# Designing a nanobody against a NitT/TauT family ATP-binding protein

How can one binder satisfy a surface that mixes hydrophobic side chains, exposed backbone and charges of both signs? That is the problem posed by this largely helical site on the NitT/TauT family transport system ATP-binding protein of [Pseudomonas] boreopolis. All structures here are computed, and every verdict on binding comes from those models, not from measurement.

Target: MLQLLRLAELEGGDLRLTATGQRFVEAGTDARKHLLSQQLATYVPLAAHIRRVLDDRASHQAPLSRFSDELEDHMSEDNAAQTLRAVISWARYGEYFAYDEQAGLLTLDNPT

Starting nanobody: QVQLVESGGGSVQAGGSLRLSCAASGSVDYIHLLGWYRQAPGKQRELVAAIISRRYINYADFVKGRFTISRDNAKNTVYLQMNSLKPEDTAVYYCKAFVAKSPYYIDYSEYWGQGTQVTVSS

A model of the two together, with the target as the first chain:
């Protein structure tokens, strides 16, 4: 996941921070969140797709099943769940979008 | 395979304007990112402007409202309108695309155009 976000890269089999990765670890909390949301938007199509669906809905909400059903058309149930769990975890940290686990709802606090 | 062809580069005086075009062709399933990067001699390639997820526009800080990215739905083409050009804008401008099979994936293929030279004289 760090390589996908361009925060790390492989160098001779070892994982090394990129310049952006070094900025991320050295940044304060707000700057780190902003940087992560920028990297998600730029480098992770699925994350940006989820964000766009939420932005385009009047409620700015959608159930998690809206996306898990789509992914299960293209991958196994286990892979879909694992992929969504990872993307949601990073999006929550970066405040790119939110997830209410009790309600099973993806939401936006900062719609655009 | 996807091919990106830039046009519209050239030489202008400081304060002038240019309009770059990039036409995308080939197996264009889902374009996640379509935009412009530039590289001046001895410098690294840097973002100028991009349209992301067909909805969001990201400009580099140095653009400061001088450049506008836009898209022609009918021609599968992206444009960069560059106004108030400065000598420091002199660079090769590259079209870039991130193309995925569909928006439901986390990976993509990167494609670059051949580049078009922009030269701004003082």
């Amino acid at each position: 996941m760090l390589q996908l976000l361009r925060l790390a890269e492989l160098e001779g089999g070892d994982l090394r921070l990129t310049a952006t990765g070094q900025r991320f670890v050295e940044a304060g909390t707000d700057a780190r969140k902003h940087l992560l949301s920028q990297q998600l938007a730029t480098y992770v199509p699925l994350a940006a797709h989820i964000r766009r669906v939420l932005d385009d809905r009047a409620s700015h909400q959608a159930p998690l099943s809206r996306f898990s059903d789509e992914l299960e058309d293209h991958m196994s149930e286990d892979n879909a769940a694992q992929t969504l769990r990872a993307v949601i975890s990073w999006a929550r940290y970066g405040e790119y979008f939110a997830y209410d686990e009790q309600a099973g709802l993806l939401t936006l606090d900062n719609p655009t | 395979q996807v091919q990106l062809v830039e046009s519209g580069g050239g030489s202008v005086q400081a304060g002038g304007s240019l309009r770059l075009s990039c036409a995308a062709s080939g197996s264009v399933d889902y374009i996640h990112l379509l935009g412009w990067y530039r590289q001046a001699p001895g410098k690294q390639r840097e973002l100028v402007a991009a349209i992301i997820s067909r909805r969001y526009i990201n400009y580099a800080d140095f653009v400061k409202g001088r450049f506008t990215i836009s898209r022609d739905n009918a021609k599968n083409t992206v444009y960069l309108q560059m106004n108030s050009l400065k000598p420091e804008d002199t660079a090769v401008y590259y079209c870039k695309a991130f193309v995925a099979k569909s928006p439901y994936y986390i990976d993509y293929s990167e494609y670059w155009g051949q580049g078009t030279q922009v030269t701004v004289s003082s």

Numbering is sequential along each chain and follows no antibody scheme. Each design modifies the baseline, the best nanobody so far, and every replacement is in the binder.

1. Is binding lost with p.Tyr104Gly? This CDR3 tyrosine packs against target His49, Glu70, Leu71 and His74 and hydrogen-bonds to Glu70. Yes, predicted binding declines sharply, and the baseline stays. No reliable pose emerges, probably because glycine leaves the ring's niche empty.

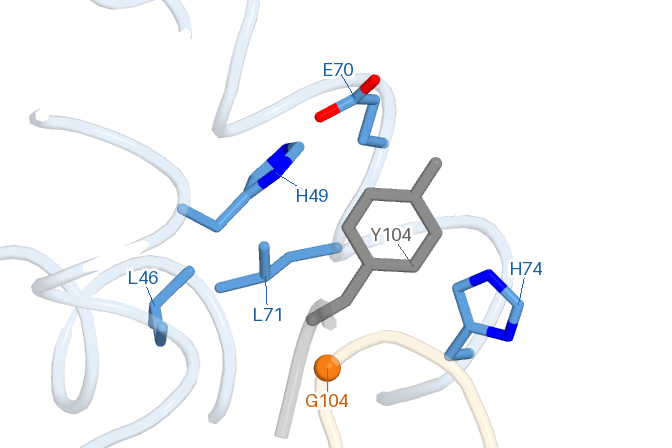
The p.Tyr104Gly variant overlaid on the baseline pose near target His49, Glu70, Leu71 and His74, with the old side chain gray, the new residue orange and the target's residues blue. Throughout, dashed lines are the polar contacts of just the one model drawn; the description keeps to bonds found in a majority of the models.

2. Does p.Phe98Met compromise binding? The CDR3 phenylalanine rests on target Thr42 and Tyr43. No, it is a predicted improvement and becomes the baseline. Methionine keeps the Tyr43 contact, while binder Tyr30 loses its hydrogen bond to target Arg52. A flexible chain may fit more comfortably, but the contacts do not explain the gain.

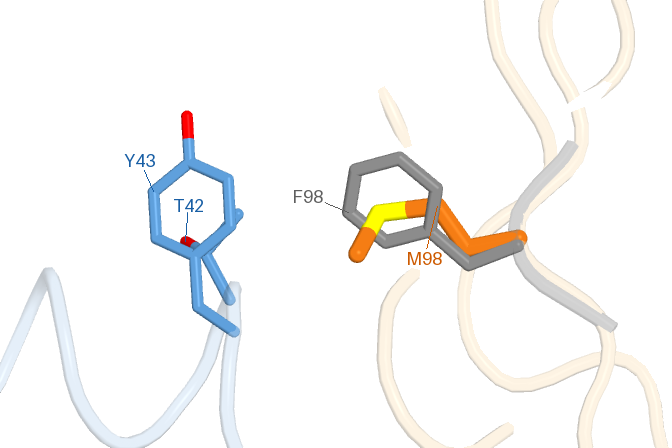
The p.Phe98Met replacement beside target Thr42 and Tyr43.

3. Would p.Tyr108Ile disrupt binding? This CDR3 tyrosine hydrogen-bonds to target Arg6 and lies against Tyr43 and Pro45. No, it enhances predicted binding and is carried forward. Isoleucine gives up the hydrogen bond but keeps the packing, and binder Tyr56 and Pro103 gain bonds to the target backbone at Arg52 and Leu46, respectively. The smaller side chain may let the loops settle better.

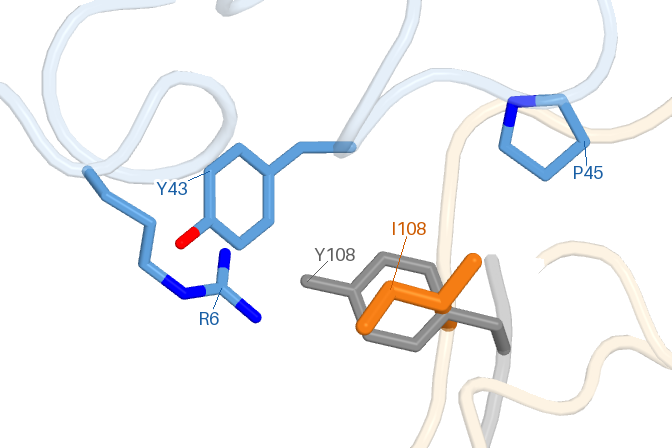
The p.Tyr108Ile replacement with target Arg6, Tyr43 and Pro45.

4. Does p.Ile52Tyr + p.Ile108Phe give the target a stronger partner? Ile52 in CDR2 only grazes target Ala41 and Thr42, while Ile108 packs on Tyr43 and Pro45. No, a much weaker one is predicted, so the baseline stands. Tyr52 meets target Ala41, Phe108 trades Pro45 for Arg6, and CDR2 loses contacts with target Arg52 and Asp56. Added bulk is a plausible cause, though neither replacement can be singled out.

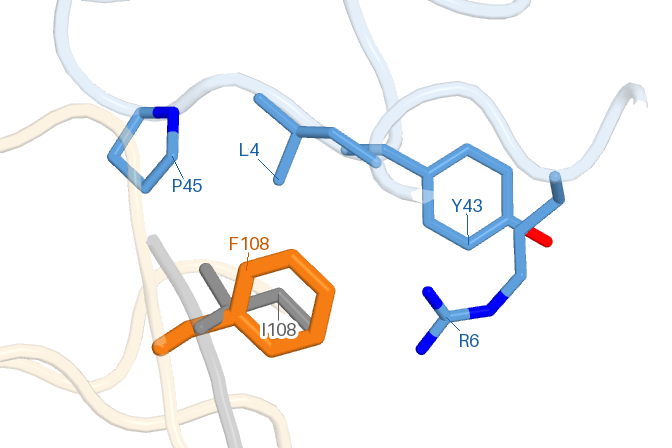
The p.Ile108Phe replacement among target Leu4, Arg6, Tyr43 and Pro45.

5. What would you expect from p.His32Met? This CDR1 histidine hydrogen-bonds to the backbone of target Ala41 and Thr42 and touches Pro45. Expect far weaker binding, and no change of baseline. Methionine packs on target Thr42, Pro45 and Ala48 but forms neither bond. The pose shifts and binder Ser53 lets go of target Arg52, suggesting that histidine's bonds help position the nanobody.

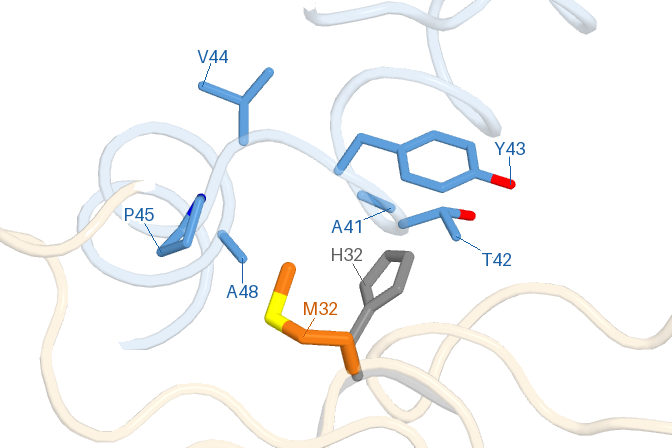
The p.His32Met replacement near target Ala41, Thr42, Pro45 and Ala48, with the old binder overlaid on the new pose.

6. Is binding lost with p.Glu110Asn? The CDR3 glutamate forms a salt bridge with target Arg6. Yes, modelled binding falls steeply, and Glu110 is retained. Shorter and neutral, asparagine hardly reaches Arg6, and binder Ile106 slips off target Val44 and Leu46. The charge pair probably steadies the loop.

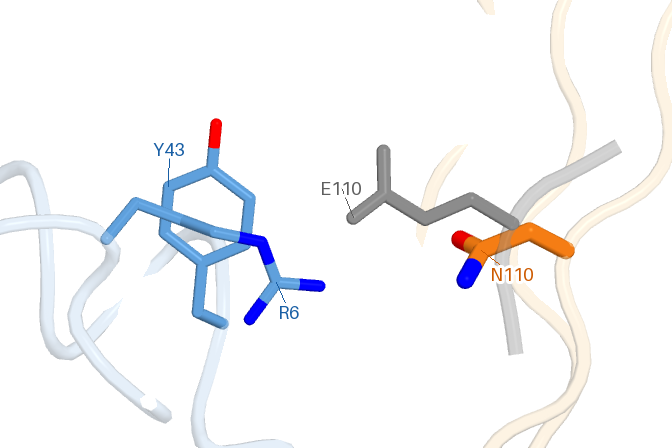
The p.Glu110Asn replacement beside target Arg6 and Tyr43.

7. Does p.Tyr105Thr + p.Ile108Val compromise binding? In CDR3, Tyr105 pairs its backbone with that of target Leu46, bonds to the His74 backbone and touches Met75; Ile108 rests on Tyr43 and Pro45. No, the pair improves predicted binding and becomes the baseline. Thr105 keeps only the Leu46 bond. Val108 retains the packing and adds a backbone hydrogen bond to target Arg6, which also gains a salt bridge from binder Asp107. Smaller side chains may ease the approach to Arg6, but the credit cannot be divided.

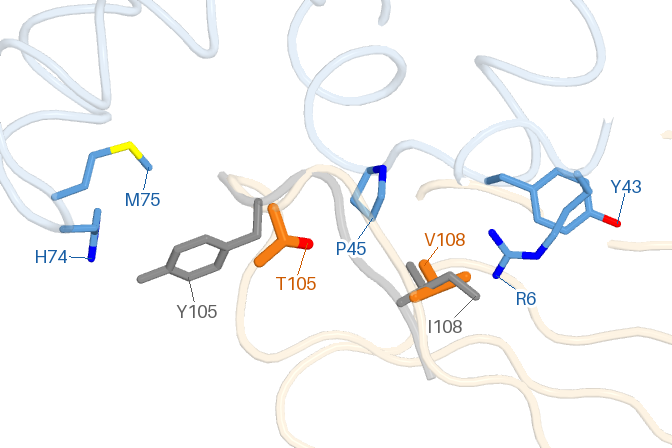
The p.Tyr105Thr + p.Ile108Val replacements with target Arg6, Tyr43, Pro45, His74 and Met75.

8. Would p.His32Arg + p.Arg55Gly disrupt binding? His32 holds the target backbone at Ala41 and Thr42. Arg55 in CDR2 forms salt bridges with target Asp55 and Asp56, packs on Arg52 and bonds to the Thr112 backbone. Yes, predicted binding is severely disrupted, and the pair is dropped. The model finds no dependable pose, perhaps because two polar attachments change at once.

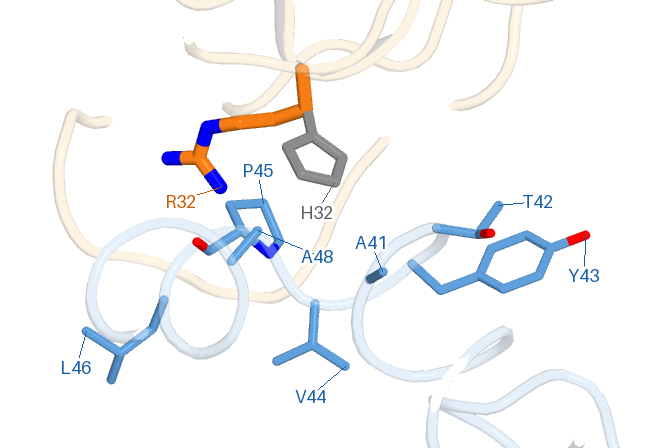
The p.His32Arg replacement near target Ala41, Thr42 and Pro45, with the variant overlaid on the baseline pose.

9. Does p.Ile106Phe make a stronger partner? This CDR3 isoleucine nestles among target Leu4, Val44 and Leu46. No, a weaker one is predicted, and isoleucine stays. The ring leaves Leu46 and reaches target Thr83, Val87 and Trp90, but the bonds from binder Thr105 to Leu46 and from Asp107 to Arg6 disappear. The extra reach seems to come at the cost of the loop's fit.

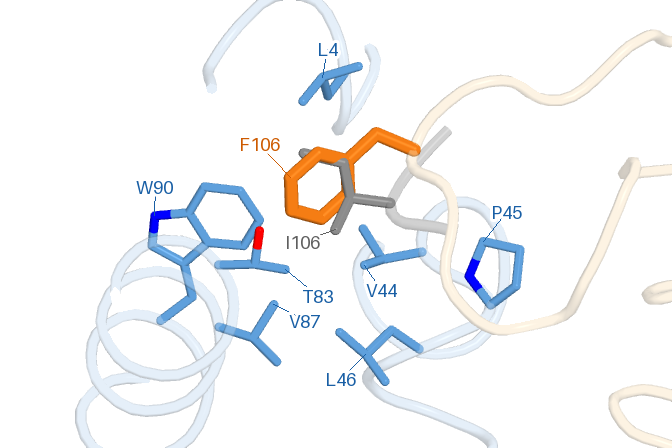
The p.Ile106Phe replacement among target Leu4, Val44, Leu46, Thr83, Val87 and Trp90.

10. What would you expect from p.Val108Tyr? Valine packs on target Tyr43 and Pro45 and bonds to Arg6 through its backbone. Expect weaker binding, so valine remains. Tyrosine contacts the same three residues, yet binder Ile106 loses its packing on target Leu4 and Leu46. As in design 3, a ring here appears to hinder its neighbors.

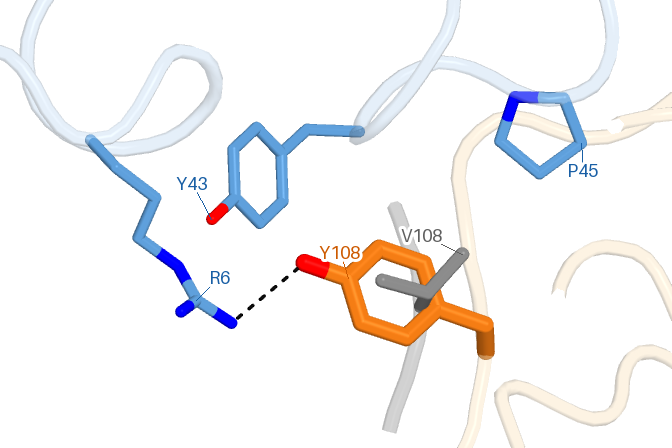
The p.Val108Tyr replacement with target Arg6, Tyr43 and Pro45.

11. Is binding lost with p.Tyr104Phe? The tyrosine sits among target His49, Glu70, Leu71 and His74, hydrogen-bonded to Glu70. No, predicted binding is preserved at about the same level, and the baseline is unchanged. Phenylalanine loses the bond but keeps all the packing, which suggests that the ring matters more than its hydroxyl.

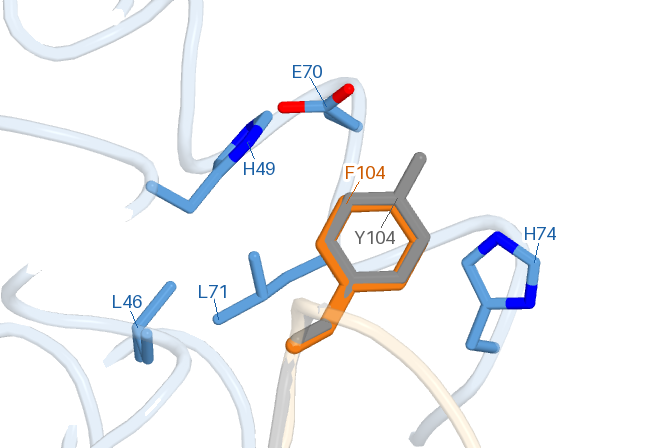
The p.Tyr104Phe replacement among target His49, Glu70, Leu71 and His74.

12. Does p.His32Arg + p.Tyr104Asp compromise binding? His32 grips the target backbone at Ala41 and Thr42, and Tyr104 fills the niche by His49 and Leu71. Yes, the predicted loss is large, and neither replacement is kept. The nanobody docks differently, with Arg32 on target Pro63 and Asp104 salt-bridged to Arg57 and Arg66. These new charge pairs apparently cannot make up for the original fit.

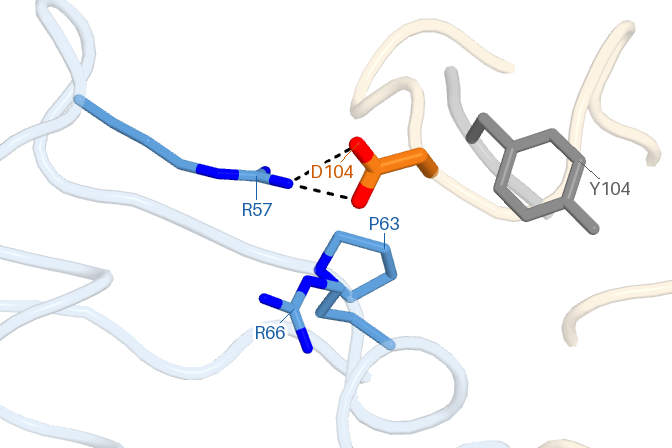
The p.Tyr104Asp replacement near target Arg57, Pro63 and Arg66, with the old binder overlaid on the new pose.

13. Would p.Tyr30Gly disrupt binding? This CDR1 tyrosine now only brushes target Pro45 and Arg52. Yes, modelled binding is badly disrupted, so tyrosine stays. Glycine makes no lasting contact, and CDR3 gains packing on target Pro45 while losing the Tyr104 contact with His49 and the Asp107 bridge to Arg6. Tyrosine's own light contacts cannot explain this; it may support the loops' shape.

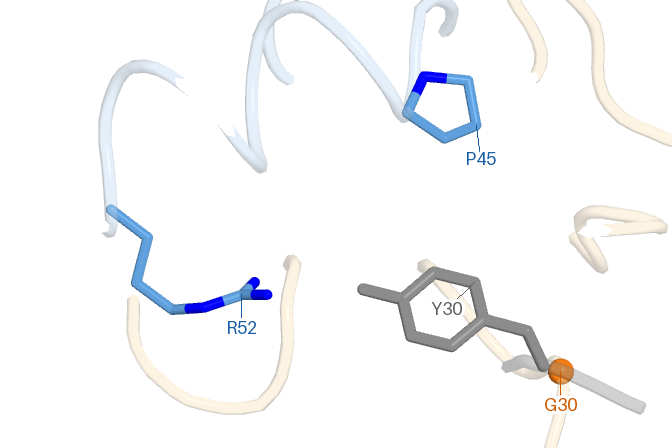
The p.Tyr30Gly replacement beside target Pro45 and Arg52.

14. Does p.His32Tyr + p.Ile106Val offer a stronger partner? His32 bonds to the backbone of target Ala41 and Thr42, while Ile106 packs on Leu4, Val44 and Leu46. No, the prediction is a weaker one, and the baseline holds. Tyr32 keeps the Ala41 bond but only packs on Thr42, Pro45 and Ala48. Val106 retains isoleucine's partners, and binder Pro103 leaves target His49. Either the missing bond or the smaller valine could be responsible.

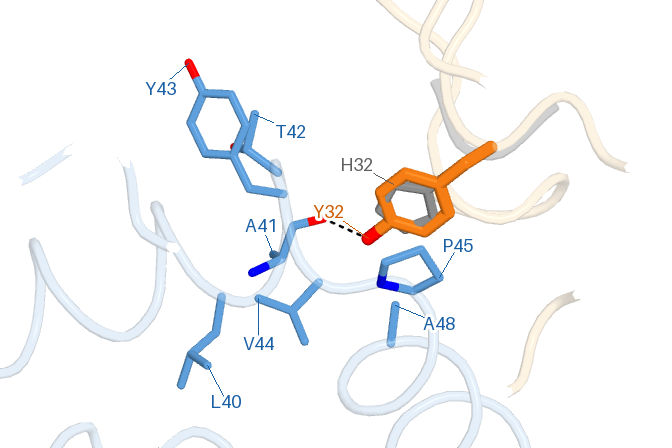
The p.His32Tyr replacement near target Ala41, Thr42, Pro45 and Ala48.

15. What would you expect from p.Tyr104Asp alone? The tyrosine ring lies against target His49, Glu70, Leu71 and His74. Expect much weaker binding, leaving the baseline in place. No convincing pose is found. Aspartate removes the ring and would put negative charge near target Glu70, which may be enough to explain design 12.

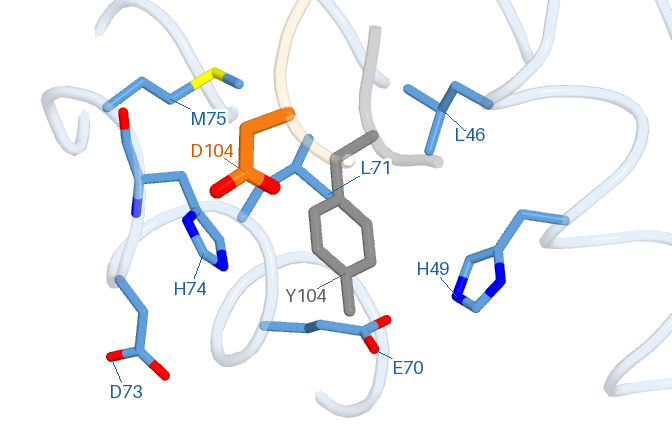
The p.Tyr104Asp variant overlaid on the baseline pose near target His49, Glu70, Leu71 and His74.

16. Is binding lost with p.Arg55Gly alone? The arginine bridges target Asp55 and Asp56 and contacts Arg52 and Thr112. Yes, predicted binding drops heavily, and arginine is kept. Glycine has no stable contact, binder Ser53 and Tyr56 lose contacts with target Arg52, and binder Arg54 ends up near that like charge. Arg55 probably secures CDR2, so design 8 says little about Arg32 itself.

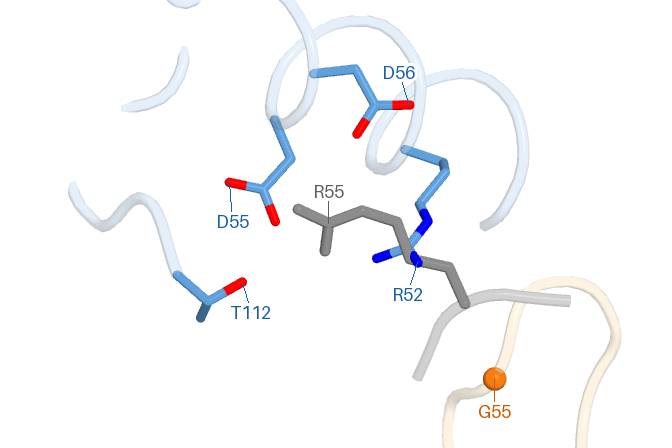
The p.Arg55Gly replacement with target Arg52, Asp55, Asp56 and Thr112.

17. Does p.Ile52Thr compromise binding? The isoleucine makes only glancing contact with target Ala41 and Thr42. Yes, predicted binding is weaker, and the replacement is set aside. Threonine packs on Thr42, but the pose shifts: binder Leu33 and Tyr37 reach target Tyr43, while His32 loses its bond to Ala41 and Ser53 its bonds to Arg52. Isoleucine may help hold those neighbors in register.

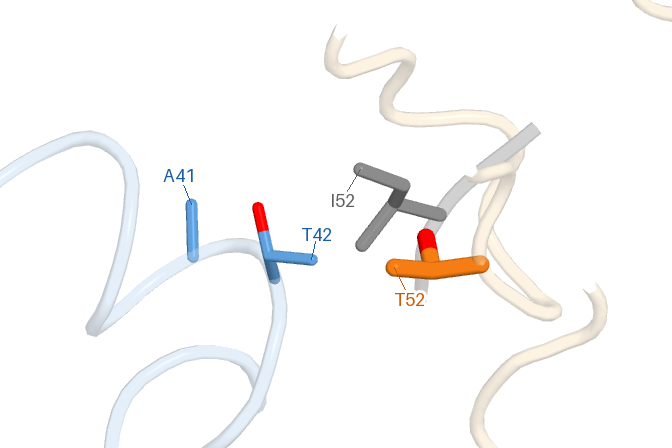
The p.Ile52Thr replacement beside target Ala41 and Thr42.

The best nanobody is design 7, which differs from the start by p.Phe98Met + p.Tyr105Thr + p.Tyr108Val. It is predicted to bind far better than the start, with a confidently modelled interface.

Final nanobody: QVQLVESGGGSVQAGGSLRLSCAASGSVDYIHLLGWYRQAPGKQRELVAAIISRRYINYADFVKGRFTISRDNAKNTVYLQMNSLKPEDTAVYYCKAMVAKSPYTIDVSEYWGQGTQVTVSS

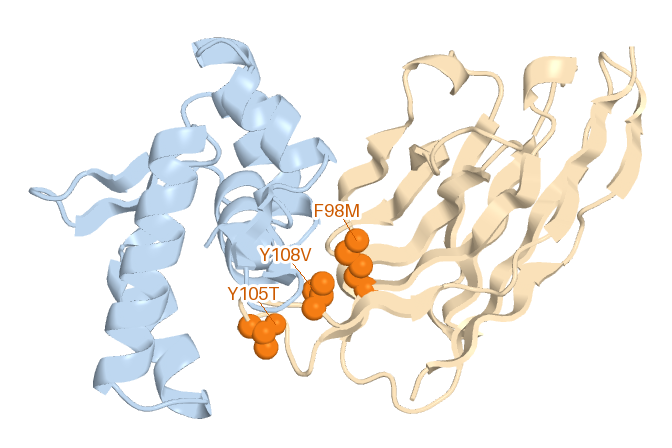
The final complex, with the target pale blue, the binder pale orange and the side chains that differ from the start as orange spheres.

What, then, does this target want? In CDR3, the predictions favor an aromatic ring at 104, either tyrosine or phenylalanine, against target His49, Glu70, Leu71 and His74. They favor aliphatic side chains nearby: methionine at 98, isoleucine at 106 and a compact branched residue at 108. Binder positions 103 and 105 bond to target Leu46 through the backbone, so threonine suffices at 105.

Around this packing, the models favor matched polar groups: binder His32 for the target backbone at Ala41 and Thr42, binder Arg55 for target Asp55 and Asp56, and binder Glu110, joined by Asp107, for target Arg6. They argue against rings at 106 and 108, glycine or aspartate at 104, and removing the charge at 55 or 110. They also favor keeping binder Tyr30 and Ile52, which seem to matter more than their faint contacts suggest.